User: The target is a helix-turn-helix transcriptional regulator from Mycobacteriales.

Target sequence: MRQPVTRIADYRRPHYERPIPGRPVAPGVERQQPVVPTAPPLRKPKLSRREVEVLMAWLAADSKEEAAEALFIAASTVSTHLARIRAKYTAVGRPAPTKTHLLARALQDGITRLEDW

Starting nanobody, numbered sequentially along the chain: EVQLVESGGGLVKPGGSLRLSCAASGFTLSYNSMAWFRQAPGKEREFVSAIRKNGRTYYADSVKGRFTISRDNAKNSLYLQMNSLRAEDTAVYYCAALAPFRDVEDESDVDVWGQGTLVTVSS

The predicted pose of the binder on its target:
């Protein structure tokens, strides 16, 4: 899979798109591979472009106030978005109660790459 | 009252140099990605250079090796050192601020614009 992470725009498509409603899921084709079963793909939450921006600004900040200032919004608005983002991760079975968990999720999901840090 | 104010534009001969400044007020410049864009008469506004929060810099191909972006966090200011200026560098130069991980080359992702400073490169 080729999804180089050089810009925020590069992160949003096609990796991180909402599923198309009503489209059949492509069948999981079992390839002729060694007998060791592969782990299923991680379920990704459907984060809006705005939620990704808030998440990334907060991960890059030393405080919610810094993140809020960088986004030109109120700190309470940052808190509201983070709560929504965490709820979305919980809904896909991947709770992220700490900043460290959210960073791991963002890396796993291709929202950001280690070399961007 | 978030604001960006550019200065340092003017008339310069080809091969000359200018240093543009952009003073930020109402926010902490080092929390953001910062960029310079320019618009020549009759043309669309185009990306010139950017510096990300982590200090990584980007340049349009047309200015690489001639222009240098920098910032001074203590002065809350962004700079563009322009060397070896050419007639095609004549434009209004705009300072821009973006959230830290937005696409710095995409003007539609800019959160705050300055009013611009005119650079004229002419004999």
């Amino acid at each position: 899979m080729r999804q180089p992470v050089t810009r925020i725009a590069d992160y949003r498509r096609p990796h991180y798109e909402r599923p198309i409603p009503g489209r059949p899921v492509a069948p999981g084709v079992e390839r002729q591979q060694p007998v060791v079963p592969t782990a299923p793909p991680l379920r990704k939450p459907k984060l809006s472009r705005r939620e990704v921006e808030v998440l990334m600004a907060w991960l890059a900040a030393d405080s919610k106030e810094e993140a809020a200032e960088a986004l030109f919004i109120a700190a309470s608005t940052v808190s509201t978005h983070l709560a929504r983002i965490r709820a979305k991760y919980t809904a896909v079975g991947r709770p992220a109660p700490t900043k460290t968990h959210l960073l791991a999720r963002a890396l796993q999901d291709g929202i950001t790459r280690l070399e961007d840090w | 009252e978030v604001q960006l104010v550019e200065s340092g534009g003017g008339l310069v001969k080809p091969g000359g140099s200018l240093r543009l400044s952009c003073a930020a007020s109402g926010f902490t410049l080092s929390y953001n990605s910062m960029a310079w864009f320019r618009q020549a008469p009759g043309k669309e506004r185009e990306f010139v250079s950017a510096i990300r929060k982590n200090g990584r810099t980007y340049y349009a191909d047309s200015v690489k090796g001639r222009f240098t972006i920098s910032r001074d966090n203590a002065k809350n200011s962004l700079y563009l050192q322009m060397n070896s200026l050419r007639a095609e560098d004549t434009a209004v130069y705009y300072c821009a601020a973006l959230a830290p991980f937005r696409d710095v080359e995409d003007e539609s992702d800019v959160d705050v614009w300055g009013q611009g400073t005119l650079v004229t490169v002419s004999s």

Expert: Every structure and binding outcome here is a computed prediction, not a measurement.

User: Does the binder change Asp109Asn make a stronger binder, a weaker one, or no difference?

Expert: A stronger binder is predicted, and it becomes the current lead. In CDR3, Asp109 forms a salt bridge with target Arg49, whereas neutral Asn109 has no lasting contact at this stage. The contacts don't explain the gain.

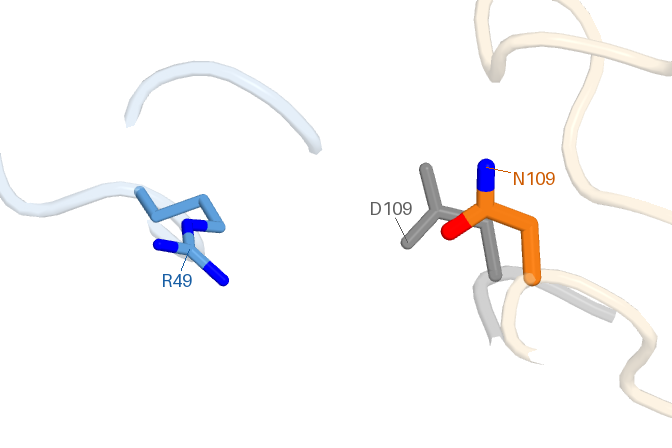
Asp109Asn near target Arg49, with the old side chain gray, the new one orange and target residues blue. Dashes in these pictures mark polar contacts in a single prediction; the description keeps to bonds found in a majority of the models.

User: Does Tyr31Arg with Ala99Pro give better affinity than the current lead has?

Expert: Yes, predicted affinity is better, and both carry forward. In CDR1, Tyr31 lies against target Glu66, Glu69 and Ala70, while Arg31 concentrates on Glu66 and forms a salt bridge. In CDR3, Ala99 only grazes target Ala70 and Leu71, but Pro99 sits against Leu71 and Phe72.

The pose shifts, bringing binder Ala97 onto target Phe72, while binder Lys53 loses its salt bridge to Glu66 and binder Phe101 leaves Trp117. Charge pairing and closer nonpolar packing may both contribute.

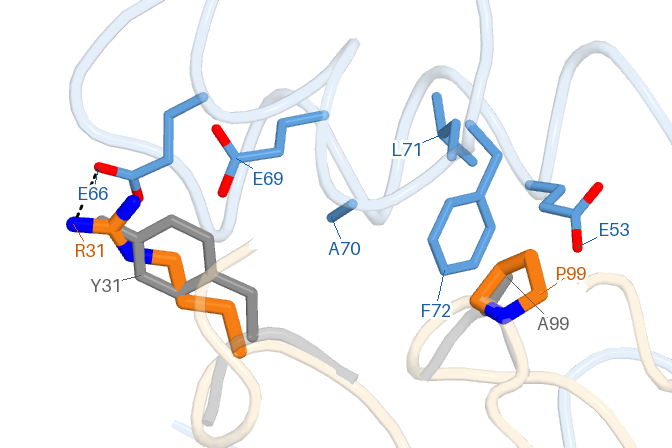
Tyr31Arg and Ala99Pro near target Glu66, Leu71 and Phe72, with the old binder laid onto the new pose.

User: How does binding shift, if at all, with Tyr58Phe and Phe101Asp?

Expert: Predicted binding shifts sharply downward, with no reliable pose. Tyr58 in CDR2 has no steady contact, but Phe101 in CDR3 rests on target Met56 and Ala60. Placing a charge on that nonpolar patch is the likelier cause.

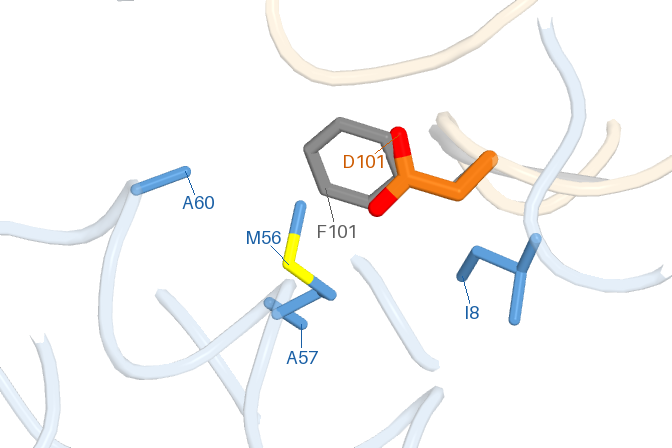
Phe101Asp laid onto the earlier pose, near target Met56, Ala57 and Ala60.

User: What happens to binding with Glu105Tyr and Asp111His?

Expert: It is expected to deteriorate greatly, and the binder's placement becomes uncertain. Within CDR3, Glu105 makes no regular contact, while Asp111 lies against target Phe72. A bulkier histidine may fit poorly there, though this round cannot separate the changes.

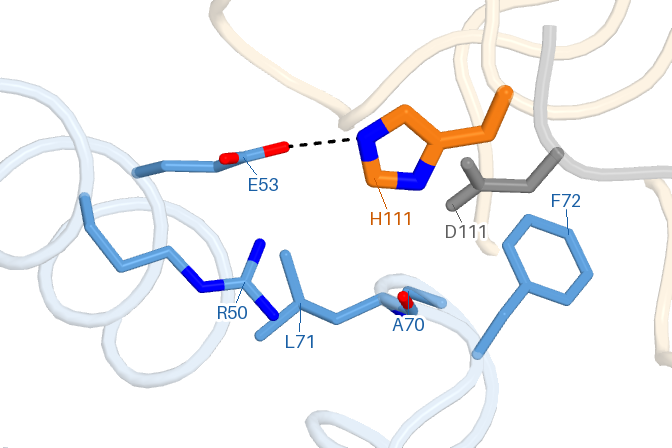
Asp111His near target Ala70, Leu71 and Phe72.

User: Sort Asp111Pro with Val112Glu: stronger, weaker or unchanged?

Expert: Much weaker in the prediction, without a settled pose. Both original CDR3 residues touch target Phe72. Proline could distort the backbone, and glutamate puts a charge where a nonpolar side chain meets the ring.

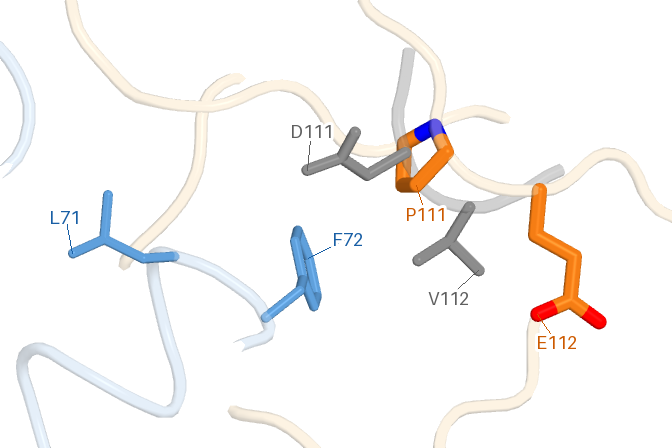
Asp111Pro and Val112Glu laid onto the earlier pose, beside target Leu71 and Phe72.

User: Do Pro100Met and Val112Met improve on the current lead's affinity?

Expert: No, modelled affinity is far poorer, and no dependable pose emerges. Binder Pro100 contacts target Ala70, and binder Val112 contacts Phe72. Methionine is also nonpolar, so compact shape or loop rigidity may be what is lost.

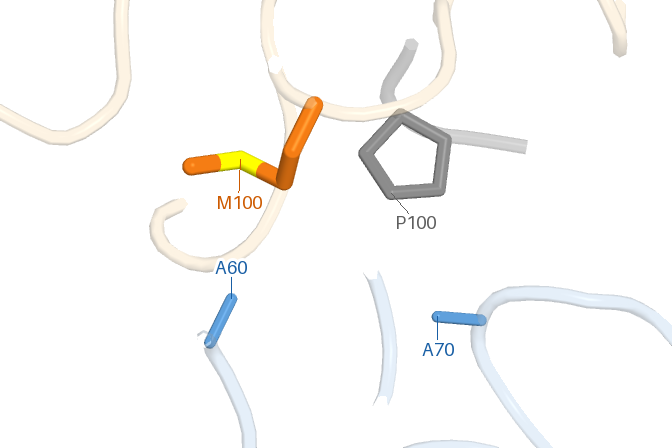
Pro100Met near target Ala60 and Ala70.

User: Which way does binding move with Gly26Arg and Asn32Asp?

Expert: Steeply downward, by prediction, leaving the pose unresolved. In CDR1, Gly26 only brushes target Glu69, while Asn32 hydrogen-bonds to the target's Ala70 backbone and touches Phe72. Aspartate lacks the amide's hydrogen-bond donor, a plausible cause, although losing glycine's flexibility could also matter.

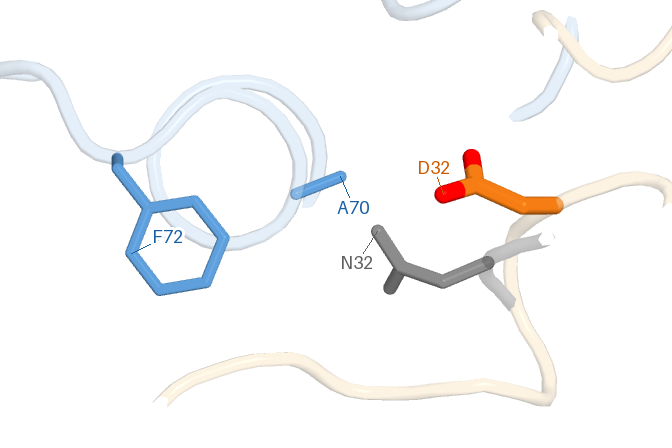
Asn32Asp beside target Ala70 and Phe72.

User: What happens when the binder carries Asp103Ser?

Expert: Predicted binding deteriorates severely, with no convincing pose. Asp103 in CDR3 has no steady target contact, so the contacts don't explain this.

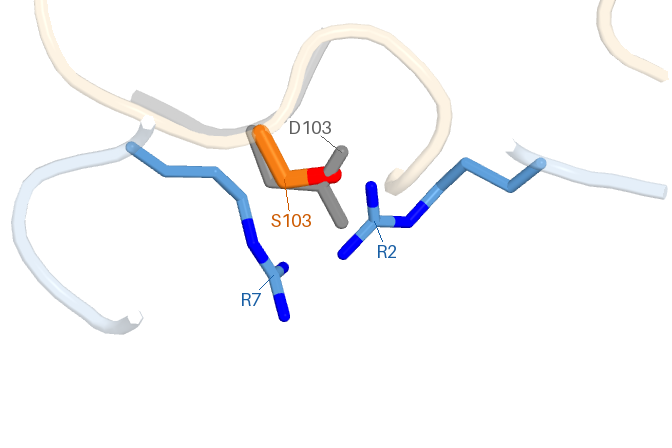
Asp103Ser laid onto the earlier pose, with target Arg2 and Arg7.

User: Where does Arg52Lys with Leu98Met belong: stronger, weaker or unchanged?

Expert: Stronger, as modelled, and both join the current lead. Neither side chain at CDR2 position 52 holds a target contact, and both residues at CDR3 position 98 merely skim target Phe72. The contacts reveal no reason for the gain.

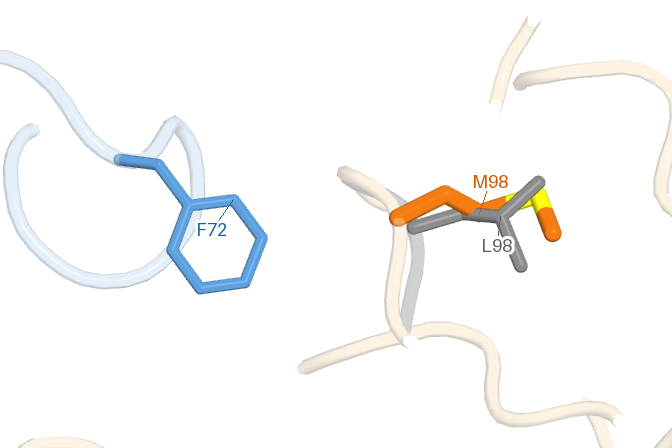
Leu98Met beside target Phe72.

User: Is affinity better with Ala97Val and Asp111Ile?

Expert: No, computed affinity is much poorer, and the binder has no clear placement. Its Ala97 and Asp111 both press against target Phe72, so bulkier, branched replacements may crowd the ring.

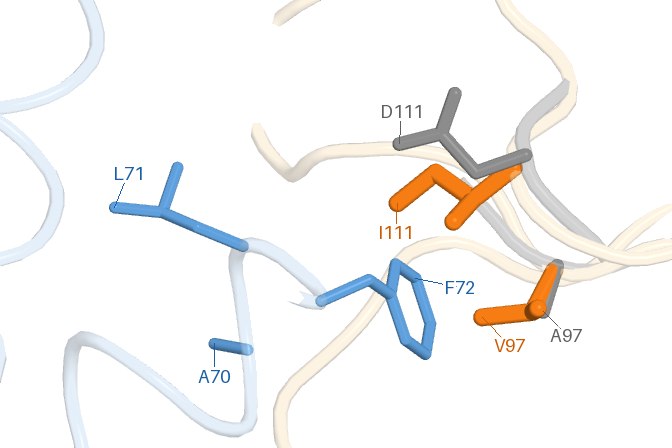
Ala97Val and Asp111Ile laid onto the earlier pose, near target Leu71 and Phe72.

User: How does binding shift with Asn32Leu and Met98Gly?

Expert: Far downward in the prediction, with no trustworthy pose. Leucine cannot reproduce binder Asn32's side-chain hydrogen bond to the target's Ala70 backbone. Glycine removes a side chain that lightly touches target Phe72 and may loosen CDR3. Either could contribute.

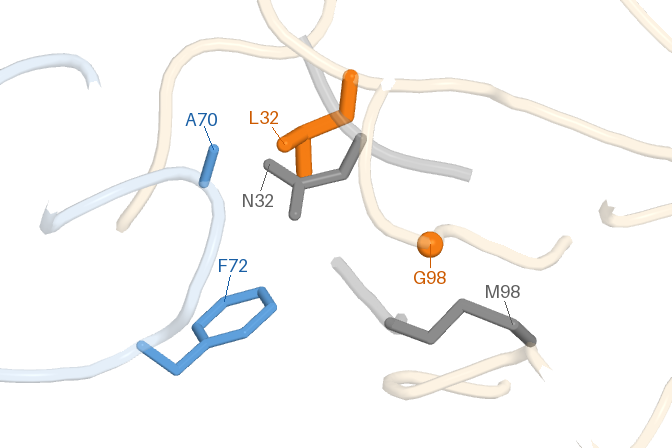
Asn32Leu and Met98Gly near target Ala70 and Phe72.

User: What becomes of binding with Phe101Leu and Arg102Val?

Expert: It is predicted to deteriorate greatly, and the pose is uncertain. Leucine offers target Met56 less surface than binder Phe101 does. Valine cannot keep binder Arg102's packing and salt bridge with target Glu53, though it removes a positive charge near target Arg50. Neither change can be blamed alone.

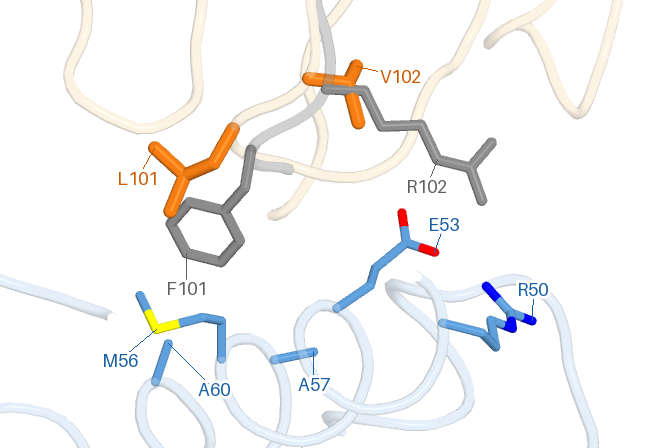
Phe101Leu and Arg102Val laid onto the earlier pose, near target Arg50, Glu53 and Met56.

User: Is the binder stronger, weaker or unchanged with Asp111Asn?

Expert: Much weaker, the prediction says, with no well-defined pose. Binder Asp111 lies against target Phe72, and asparagine is nearly the same size. That suggests the carboxylate itself matters, perhaps in shaping CDR3, which would fit the other replacements here too.

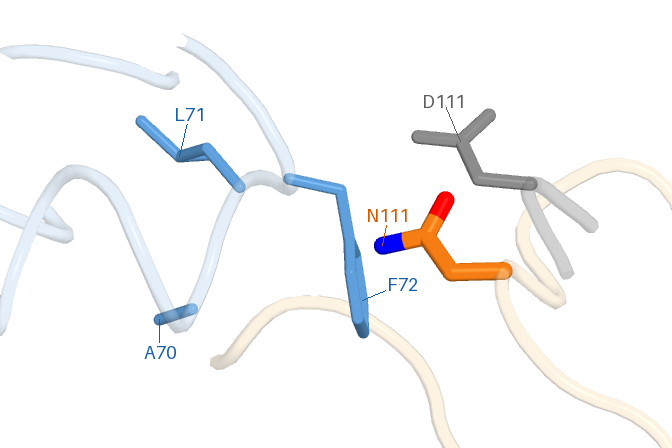
Asp111Asn near target Ala70, Leu71 and Phe72.

User: Does Asn32Phe give better affinity than the current lead has?

Expert: No, predicted affinity is far poorer, without a reliable pose. Binder Asn32 fits beside target Phe72 and bonds to the Ala70 backbone. Phenylalanine is larger and, like aspartate and leucine, has no side-chain donor, suggesting this site needs the small amide.

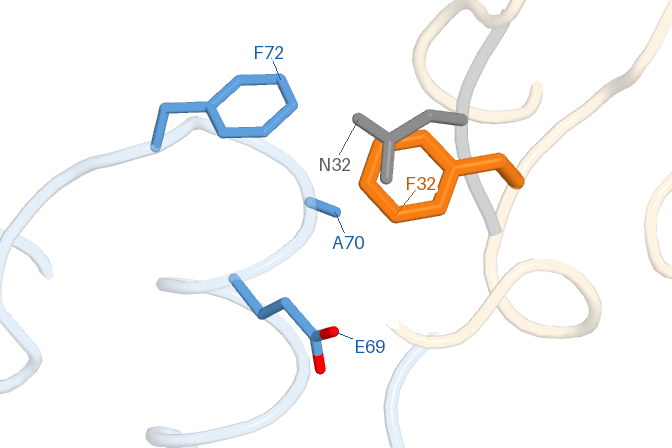
Asn32Phe near target Glu69, Ala70 and Phe72.

User: Can you tell me how binding shifts with Thr28Ala and Phe101Met?

Expert: Modelled binding drops steeply, and no pose is convincing. In CDR1, Thr28 hydrogen-bonds to target Glu69 through both backbone and side chain, and alanine lacks the hydroxyl. Methionine replaces the binder ring resting on target Met56. Either loss may matter.

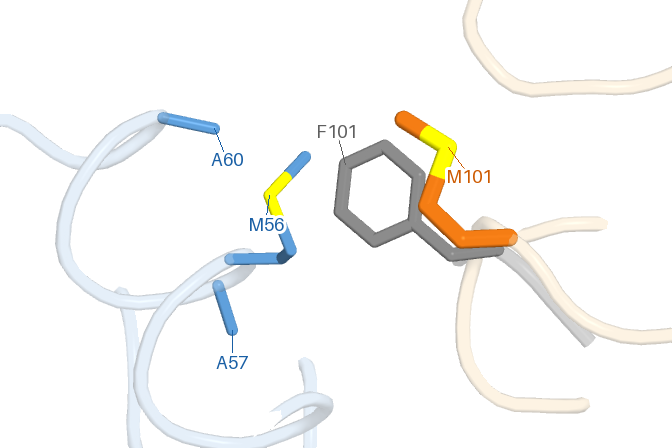
Phe101Met laid onto the earlier pose, near target Met56, Ala57 and Ala60.

User: What happens to binding with Lys53Arg and Tyr58Glu?

Expert: It is expected to improve, and both CDR2 changes carry forward. Lys53 scarcely reaches target Ala60, whereas Arg53 settles against it, and binder Phe101 regains contact with Ala60 too. Position 58 has no steady contact either way. Arginine's longer reach may help, though it isn't tested alone.

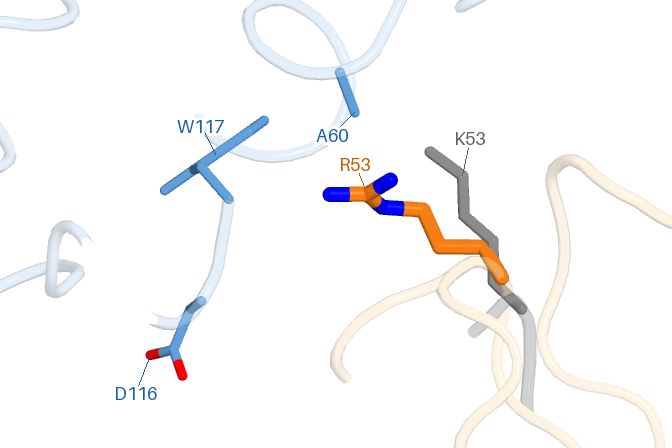
Lys53Arg near target Ala60, Asp116 and Trp117.

User: Sort Ser33Ala with Arg102Ser: stronger, weaker or unchanged?

Expert: Stronger by prediction, so both enter the current lead. CDR1 position 33 holds no contact before or after. Binder Ser102 has none either, giving up the salt bridge to target Glu53 but removing a like charge near Arg50.

Elsewhere, binder Asn54 gains a hydrogen bond to the target's Asp116 backbone, binder Pro100 meets Ala57, and binder Phe101 meets Asp116. The binder loses Thr28's side-chain bond to target Glu69 and Pro99's contact with target Phe72. Reduced repulsion and the new contacts may outweigh these losses.

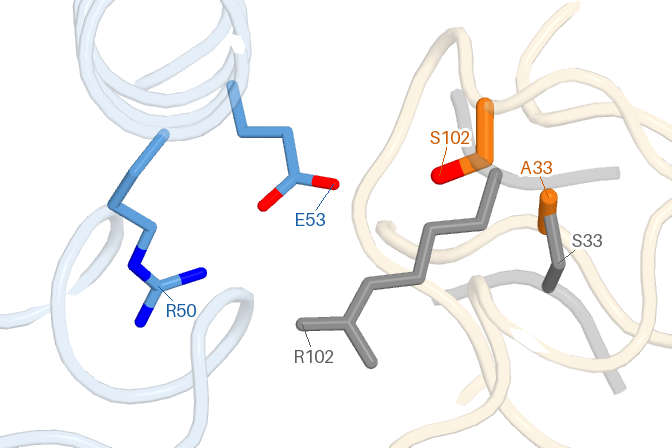
Ser33Ala and Arg102Ser with target Arg50 and Glu53.

User: Do Arg31Tyr and Arg53Leu give better affinity?

Expert: No, predicted affinity is poorer, so the current lead stays. Binder Tyr31 lies against target Glu66, Glu69 and Ala70 but lacks arginine's salt bridges to the glutamates, and binder Leu53 only grazes Ala60, where arginine sits snugly.

Binder Thr28 regains its side-chain bond to target Glu69, binder Asn32 trades packing on Ala70 for Phe72, and binder Ser108 loses a hydrogen bond to Arg49. Lost charge pairing and shorter reach plausibly explain the decline.

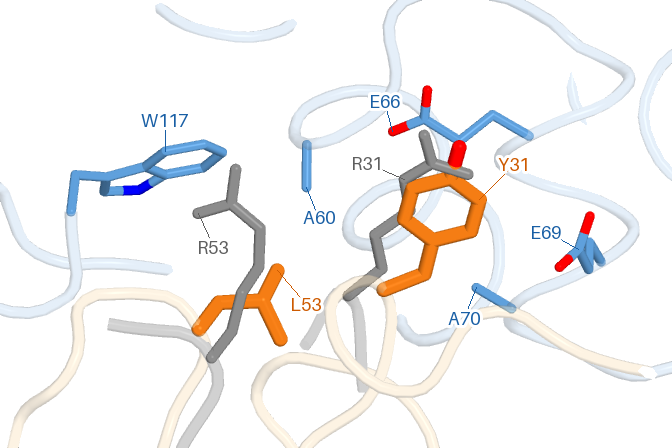
Arg31Tyr and Arg53Leu near target Ala60, Glu66 and Glu69.

User: Which design is best overall, and what does this target want?

Expert: The best is the lead formed in round 17, predicted to bind far better than the start. It carries Tyr31Arg, Ser33Ala, Arg52Lys, Lys53Arg, Tyr58Glu, Leu98Met, Ala99Pro, Arg102Ser and Asp109Asn.

Final sequence: EVQLVESGGGLVKPGGSLRLSCAASGFTLSRNAMAWFRQAPGKEREFVSAIKRNGRTEYADSVKGRFTISRDNAKNSLYLQMNSLRAEDTAVYYCAAMPPFSDVEDESNVDVWGQGTLVTVSS

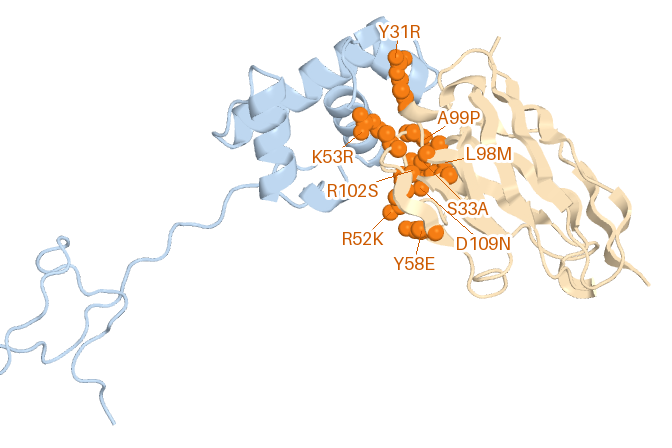
The final complex, with the target pale blue, the binder pale orange and side chains that differ from the start as orange spheres.

The predictions favor surrounding target Phe72 with binder Val2, Phe27, Ala97, Asp111 and Val112. Binder prolines at 99 and 100 suit target Leu71, Ala70 and Ala57, while an aromatic Phe101 covers target Met56, Ala60, Asp116 and Trp117.

Among polar residues, they favor binder Asn32 bonding to the target's Ala70 backbone, Arg31 pairing with target Glu66 and Glu69, and a long Arg53 reaching target Ala60. Further hydrogen bonds link the binder's Thr28 backbone to target Glu69, its Asn54 to the target's Glu115 and Asp116 backbone, and its Ser108 and Asn109 to target Arg49. A small, neutral serine appears to suit binder position 102, near target Arg50.

The predictions argue most clearly against replacing binder Asn32, Asp103 or Asp111, where single changes are very costly. Paired changes also suggest avoiding loss of the rings at 100 and 101, or added bulk or charge at 97 and 112 beside target Phe72.